# Recognizing a Glycine-Rich, Acidic Surface: An Antibody on a Rhodanese-Like Domain

The target is a rhodanese-like domain-containing protein from Actinomycetota. Its chosen surface poses an awkward chemical problem. Glycines and alanines offer little side chain to grip, while several aspartates place negative charge around them. An antibody must find partners among exposed backbone, small hydrophobic patches and acidic groups. The structures and the comparisons between designs are all computed; nothing here has been measured.

Target sequence: MTDWEHPADAATAAGYFSARLACETDCADVAVARADPDLGGRLVVIDARSADAYAAGHLPGAVRLPEPTVESLAAFGDDALLVTYCWGPHCNGATKLASRIAALGFGVREMLGGVWGWQQEGFELETQS

Starting antibody, heavy and light variable domains: VH: EVQLQESGPSLVKPSQTLSLTCSVTGDSVSSHQRSWIRKFPGNKLEYMGYINKKEVLFYHPSLKSRISITRDTSKNQYYLQLNSVTTEDTATYYCASEYHGVWGAGTTVTVSS VL: DIVLTQSPATLSVTPGDSVSLSCRASQSVNRRLHWYQQKSHESPRLLIKYATSLASGIPSRFSGSGSGTDFTLSINSVETEDFGMYFCQQRYSVPSTFGGGTKLEIK

Folding the sequences together gives this model.
């Protein structure tokens, strides 16, 4: 039950939401970045879902990386912008994967909304693996 | 401005080790991925490998048994070592910083008895 | 390894002509395809990054297009300093690979 009388103090809340903005992105921003002539090639969109889910439809150009290593992450190049996604708000797979990537020393963001948010924005999926 | 410059021998005998140095100015050698690329006679380019800022190495599979890439932050240099060379290793060797889009001027190495 | 096939191998033109050079990848490289110019006895010079983005200091007569497997470098109104070799490079999959090159020469 939410304790409406005792929200976090302003300094704590400011720090938390600033960290969220640094670690998260949304579907519209990913779509804009994909279309950008400078950012689009740097963006690496990582599907945290199963191989079957990926094959059935994934964000355009997305790859799977179920077991990230320093070697596999470094292979994307030192200009790569890493973004994880899952099914939607009910799936923490993208958060778990982002946590592992960050623990290996790489910058990463989670795309809020996942596949459901992507489709709600009217963006299409790709079925090529 | 970031600049890279190769140095090393221009002639190496077969079966010996080729050792090259890349000197970096205008940036710390540890700040970005640094690569070695060679151009064979006939203008064919081969990506040999890299060392990234975390010292993760990539070596081309055809060279993996005989290549070594290292760096020395105190000298701001990184190095290529290629063991057991043959005449097929005759090429112009470049060091490169792909993040900056900058290559060295290249150094031609001939492998000949 | 991803094979990059460049065509034509040689392109002979008169200054002032407009030209297009092709690079075709054996599988998708998304937009991680770069174009270089190399003149005799010089290091490669980056022209286009990520298929379409003009590199710093490169004249606007150069442009790039394509995504996936088919890429084009265009030079609008070739100038005498543009003659030389042109290479594409993919940095999508390790090992990074290069095309065989297109020689742009004076007719």
């Amino acid at each position: 039950m939410t304790d409406w009388e005792h929200p976090a103090d302003a300094a704590t809340a400011a720090g938390y939401f600033s960290a969220r903005l640094a670690c998260e992105t949304d579907c519209a921003d990913v779509a804009v970045a994909r279309a950008d002539p400078d950012l689009g090639g740097r963006l690496v969109v990582i599907d945290a879902r199963s191989a079957d889910a990926y094959a059935a439809g994934h964000l355009p150009g997305a790859v799977r990386l179920p077991e990230p290593t320093v070697e596999s992450l470094a292979a994307f190049g030192d200009d790569a912008l890493l973004v994880t996604y899952c099914w939607g708000p009910h799936c923490n797979g993208a958060t778990k994967l982002a946590s592992r990537i960050a623990a290996l020393g790489f910058g990463v963001r989670e795309m809020l909304g996942g596949v459901w948010g992507w489709q709600q924005e009217g963006f299409e999926l790709e079925t090529q693996s | 401005e970031v600049q890279l410059q190769e140095s090393g021998p221009s002639l190496v005998k077969p079966s010996q080790t080729l050792s090259l140095t890349c000197s970096v100015t205008g940036d710390s050698v540890s700040s970005h991925q640094r690569s070695w690329i060679r151009k064979f006679p006939g203008n064919k380019l081969e990506y040999m490998g890299y060392i990234n800022k975390k010292e993760v190495l990539f070596y081309h599979p055809s060279l993996k048994s005989r290549i070594s890439i290292t760096r020395d932050t105190s000298k701001n240099q990184y190095y290529l070592q290629l063991n057991s060379v043959t005449t097929e290793d005759t090429a112009t060797y470049y060091c490169a910083s792909e993040y900056h889009g900058v290559w060295g001027a290249g150094t031609t190495v001939t492998v000949s008895s | 390894d991803i094979v990059l096939t460049q065509s034509p191998a040689t392109l002979s033109v008169t200054p002032g002509d407009s030209v297009s050079l092709s690079c075709r990848a054996s599988q998708s490289v998304n937009r991680r395809l770069h174009w270089y110019q190399q003149k005799s006895h010089e290091s490669p010079r980056l022209l286009i990054k990520y298929a379409t983005s003009l590199a710093s200091g490169i004249p606007s007569r150069f442009s790039g297009s394509g995504s996936g497997t088919d890429f084009t470098l265009s030079i609008n109104s070739v100038e005498t300093e543009d003659f030389g070799m042109y290479f594409c490079q993919q940095r999508y999959s390790v090992p990074s690979t290069f095309g065989g090159g297109t020689k742009l020469e004076i007719k």

Residues are numbered sequentially along each chain, not by an antibody scheme. In the starting model, the light chain covers target Arg34 to Arg42, and the heavy chain covers the helix around target Ala74 and the loop at target Asp78 and Asp79. The starting antibody is the first incumbent; each mutant carries one edit and is compared with the incumbent of that moment.

## The light-chain edge: CDR-L1 and CDR-L2

The first mutant carries light arginine 31 to alanine, in CDR-L1, and is predicted to bind more weakly. In the incumbent, the Arg31 side chain hydrogen-bonds to the backbone of target Arg34. Alanine is not placed confidently in the model. Its short, nonpolar side chain cannot make that hydrogen bond, which probably accounts for the loss. The incumbent keeps Arg31.

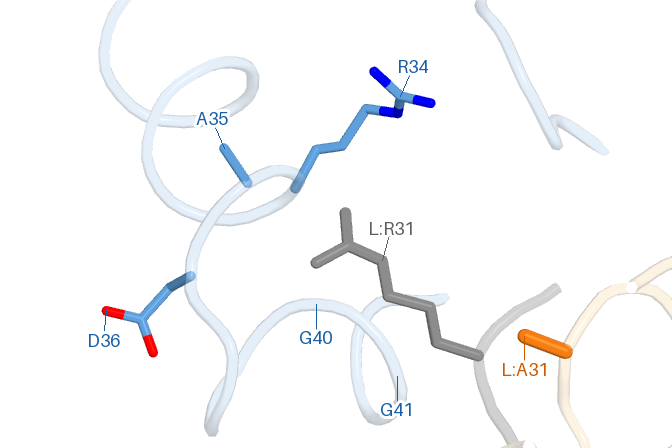
Light arginine 31 to alanine near target Arg34, Asp36 and Gly40, with the old side chain in gray, the new one orange and the target's residues blue. Throughout, dashed lines are the polar contacts of just the one model drawn; the discussion ignores those that don't recur across predictions.

In CDR-L2, the edit is light threonine 52 to arginine, and predicted affinity increases by a large margin. Thr52 makes only slight contact with target Pro37, and Arg52 has no lasting contact of its own in this model. Nearby, light Ser53 now rests against target Asp38. A positive charge may suit this acidic neighborhood, but the contacts do not explain so large a gain. The mutant becomes the incumbent.

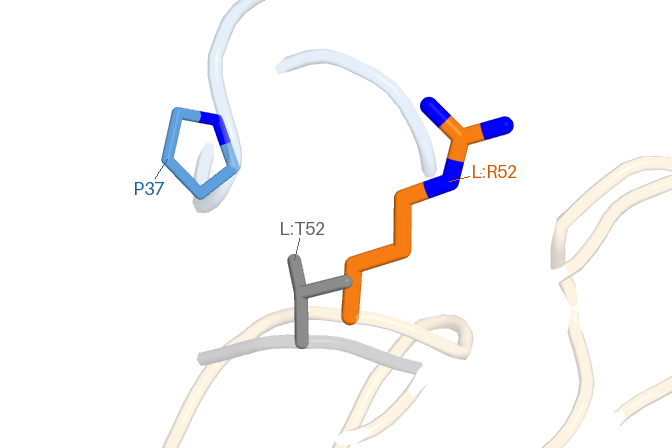
Light threonine 52 to arginine beside target Pro37.

With Arg52 in place, light Arg31 is more deeply engaged: its side chain hydrogen-bonds to the backbone of target Arg34, Asp36 and Pro37 and lies against target Gly40 and Gly41. The next edit, light arginine 31 to lysine, is predicted to be strongly deleterious. Lysine keeps only the hydrogen bond to the Arg34 backbone, and on the heavy chain Val56 loses its contact with target Ala74. Both side chains are positively charged, so charge alone does not seem to be what this position supplies. Arg31 stays.

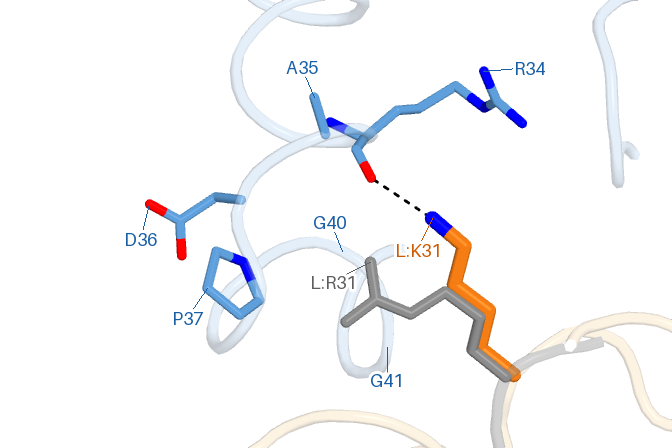
Light arginine 31 to lysine near target Arg34, Asp36, Pro37, Gly40 and Gly41.

The same residue is then changed from light arginine 31 to tyrosine, an edit predicted to be neutral. Tyr31 merely grazes target Arg34, Gly40 and Gly41, so the arginine's hydrogen bonds disappear. Light Arg52, however, now hydrogen-bonds through its side chain to the backbone of target Arg34, Ala35 and Asp36. These new bonds plausibly offset the lost ones. With no clear gain, the incumbent is unchanged.

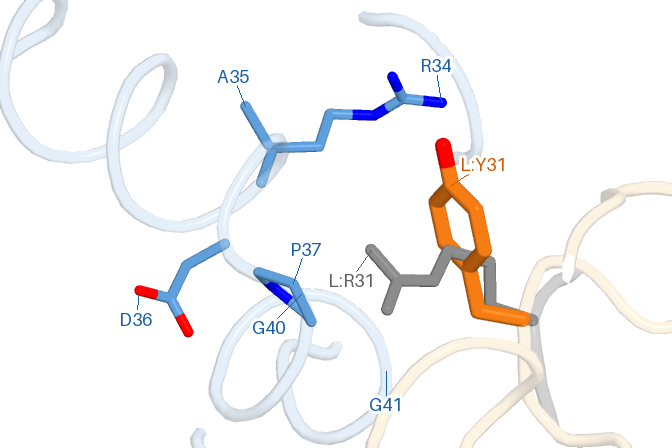
Light arginine 31 to tyrosine near target Arg34, Ala35, Asp36, Gly40 and Gly41.

One residue along CDR-L2, the edit light serine 53 to leucine is predicted to impair binding severely. Ser53 hydrogen-bonds to target Asp38 and rests against it; Leu53 has no confidently modelled position. Leucine is nonpolar and cannot hydrogen-bond to the aspartate, a likely reason for the drop. Ser53 remains in the incumbent.

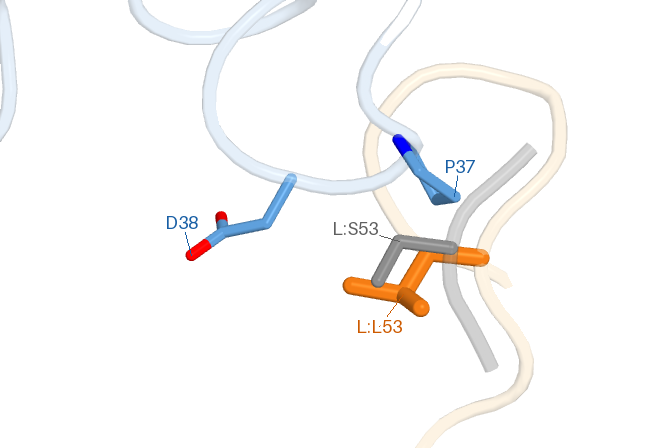
Light serine 53 to leucine near target Pro37 and Asp38.

## From CDR-H2 back to CDR-L1

On the heavy chain, lysine 54 to proline in CDR-H2 gives a mutant predicted to bind far more weakly. The Lys54 side chain hydrogen-bonds to the backbone of target Gly105, in a loop near the end of the domain. Proline is not confidently placed, and its side chain has no group that could replace that bond, which fits the result. The incumbent retains Lys54.

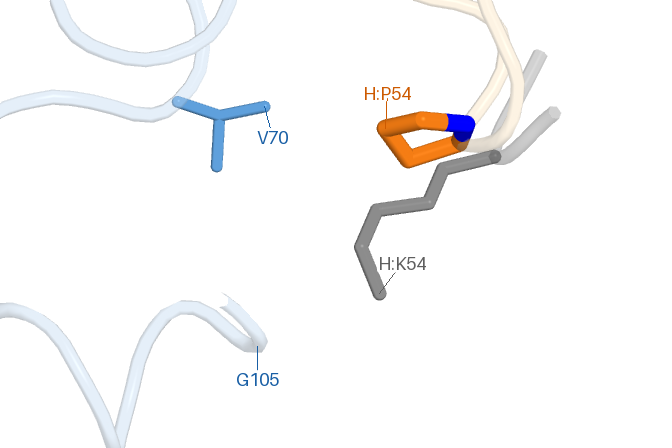
Heavy lysine 54 to proline near target Val70 and Gly105.

Back in CDR-L1, light arginine 31 to glutamine is predicted to be beneficial. Gln31 gives up the arginine's hydrogen bonds to the backbone of target Asp36 and Pro37, but keeps the one to Arg34 and still lies against Gly40 and Gly41. Light Arg52 takes over part of the vacated ground, hydrogen-bonding to the backbone of target Ala35 and Asp36 and resting on Pro37. Replacing one of two nearby positive charges with a neutral polar group may let both residues settle. This mutant is the new incumbent, carrying Gln31 and Arg52.

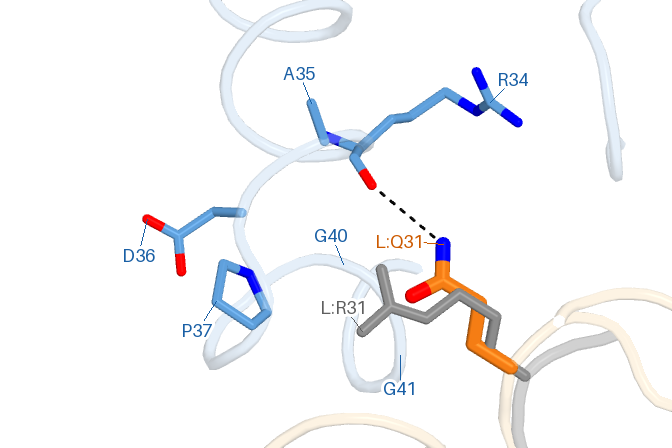
Light arginine 31 to glutamine near target Arg34, Asp36, Pro37, Gly40 and Gly41.

## The aspartate loop: CDR-H1 and CDR-H3

In CDR-H1, heavy histidine 32 to asparagine is an edit for which predicted affinity decreases. His32 sits against target Asp78, whereas Asn32 makes only marginal contact with it. Asparagine is polar but smaller and lacks the aromatic ring, so it probably covers the aspartate less well. His32 is kept.

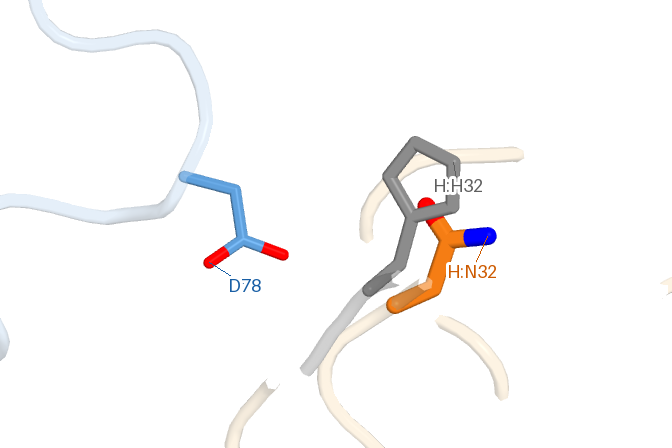
Heavy histidine 32 to asparagine at target Asp78.

In CDR-H3, the edit heavy tyrosine 99 to leucine is predicted to be deleterious, and by a large margin. Tyr99 lies against target Asp79; Leu99 hardly meets it, and the neighboring heavy His32 also loses its contact with target Asp78. A purely hydrophobic side chain is a poor match for two aspartates, which may underlie the loss. Tyr99 stays in the incumbent.

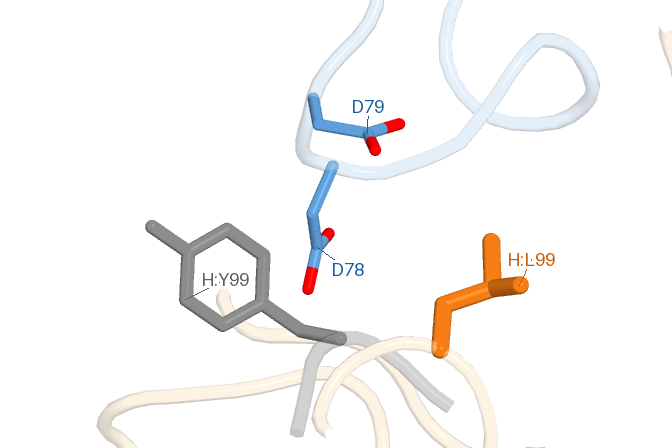
Heavy tyrosine 99 to leucine near target Asp78 and Asp79.

## The alanine helix: CDR-H2

Heavy tyrosine 50 to leucine produces a mutant predicted to bind much more weakly. In the incumbent, Tyr50 makes only light contact with target Ala74 and Ala75, and Leu50 makes no lasting contact. The wider changes are larger: heavy Val56 leaves Ala74, and light Arg52 loses its hydrogen bonds to the backbone of target Ala35 and Asp36, although light Arg32 gains contact with target Phe76. These losses fit the outcome, but how an edit here causes them is unclear. The incumbent stands.

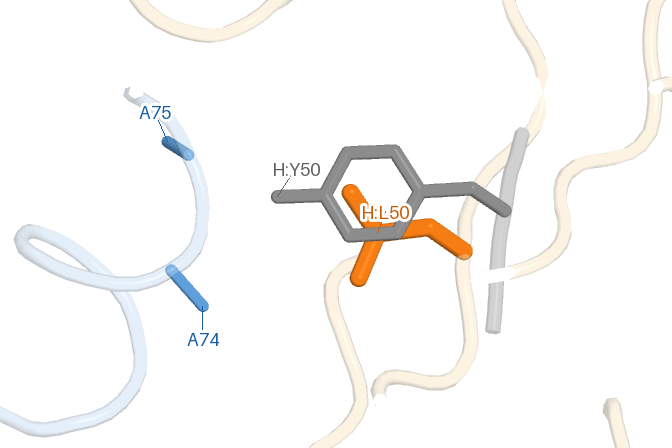
Heavy tyrosine 50 to leucine at target Ala74 and Ala75.

At the same position, heavy tyrosine 50 to tryptophan is also predicted to impair binding, though less severely. Trp50 actually rests more firmly on target Ala74 and Ala75 than Tyr50 does. The contacts therefore do not explain the decline; the greater bulk of tryptophan may carry a cost elsewhere. Tyr50 is retained.

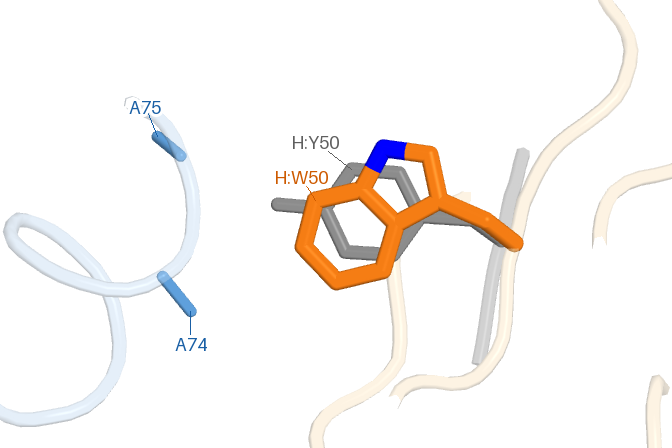
Heavy tyrosine 50 to tryptophan at target Ala74 and Ala75.

## The glycine pair and the helix end: CDR-L1 and CDR-H1

Light glutamine 31 to glycine is predicted to weaken binding greatly. Gln31 provides the hydrogen bond to the backbone of target Arg34 and the contact with target Gly40 and Gly41. Glycine has no side chain to do either, and its position is not modelled with confidence. The incumbent keeps Gln31.

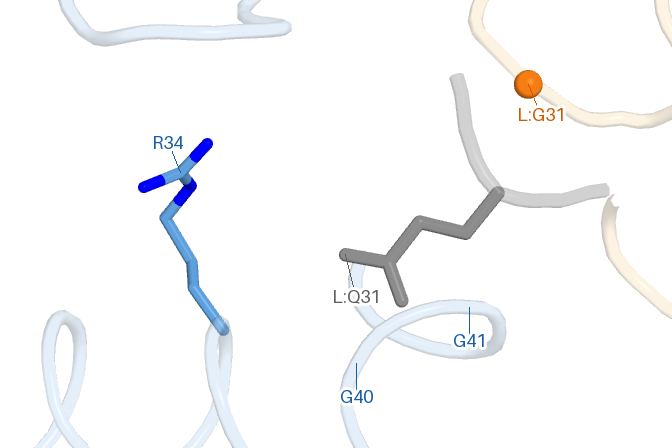
Light glutamine 31 to glycine near target Arg34, Gly40 and Gly41.

In CDR-H1, heavy glutamine 33 to arginine is predicted to improve binding. Gln33 contributes a hydrogen bond from its own backbone to target Asp78, and Arg33 preserves it. The arginine side chain adds hydrogen bonds to the backbone of target Ala74 and Ala75, while light Tyr92 gains contact with target Val63. The longer side chain, rich in hydrogen-bonding groups, probably reaches backbone that glutamine does not. Arg33 joins Gln31 and Arg52 in the new incumbent.

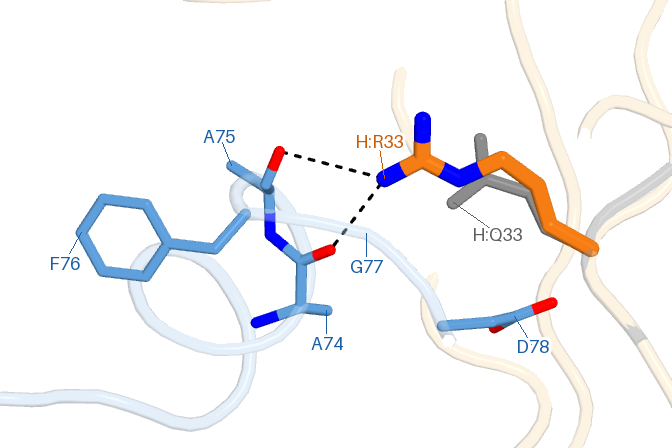
Heavy glutamine 33 to arginine near target Ala74, Ala75 and Asp78.

## CDR-H3 beside the aspartates

Heavy tyrosine 99 to arginine is predicted to be neutral. Arg99 loses the tyrosine's contact with target Asp79 and finds no lasting one, and heavy Arg33 drops its hydrogen bond to the backbone of target Ala75. Arginine's positive charge near two aspartates may compensate for these losses. The incumbent keeps Tyr99.

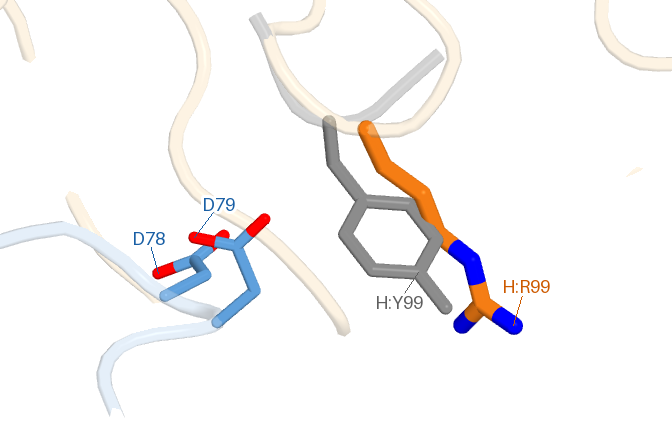
Heavy tyrosine 99 to arginine near target Asp78 and Asp79.

The overall best is therefore the incumbent with light Gln31, light Arg52 and heavy Arg33, predicted to bind far more tightly than the starting antibody.

Best design, heavy and light variable domains: VH: EVQLQESGPSLVKPSQTLSLTCSVTGDSVSSHRRSWIRKFPGNKLEYMGYINKKEVLFYHPSLKSRISITRDTSKNQYYLQLNSVTTEDTATYYCASEYHGVWGAGTTVTVSS VL: DIVLTQSPATLSVTPGDSVSLSCRASQSVNQRLHWYQQKSHESPRLLIKYARSLASGIPSRFSGSGSGTDFTLSINSVETEDFGMYFCQQRYSVPSTFGGGTKLEIK

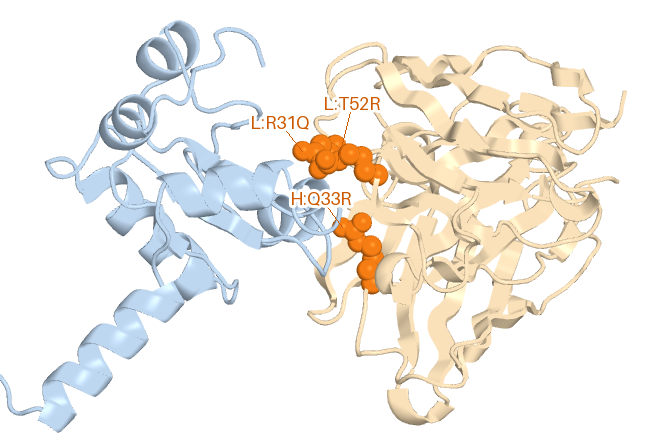
The whole final complex, with the target in pale blue, the antibody in pale orange and the side chains that differ from the start as orange spheres.

## What this target wants from a binder

The predictions favor side chains that reach exposed backbone. At light position 31, a neutral polar group of moderate length does best: glutamine surpasses arginine, tyrosine only matches arginine, and lysine, alanine and glycine fall short in the backgrounds tested. Light position 52 favors arginine over threonine, and in the final model it hydrogen-bonds to the backbone of target Arg34, Ala35 and Asp36. Heavy position 33 favors arginine over glutamine, for reach to the backbone of target Ala74 and Ala75.

Around the aspartates, polar or aromatic side chains fare better than greasy ones. Light Ser53 serves target Asp38 and should not become leucine. Heavy His32 is preferred to asparagine at target Asp78. Heavy position 99 accepts tyrosine or arginine, but not leucine. Heavy Lys54 is worth keeping for the backbone of target Gly105, and proline there is best avoided. Heavy position 50 favors tyrosine over both leucine and tryptophan, for reasons the contacts leave open. Tryptophan's result there is a useful caution: more contact with the target does not guarantee a better prediction.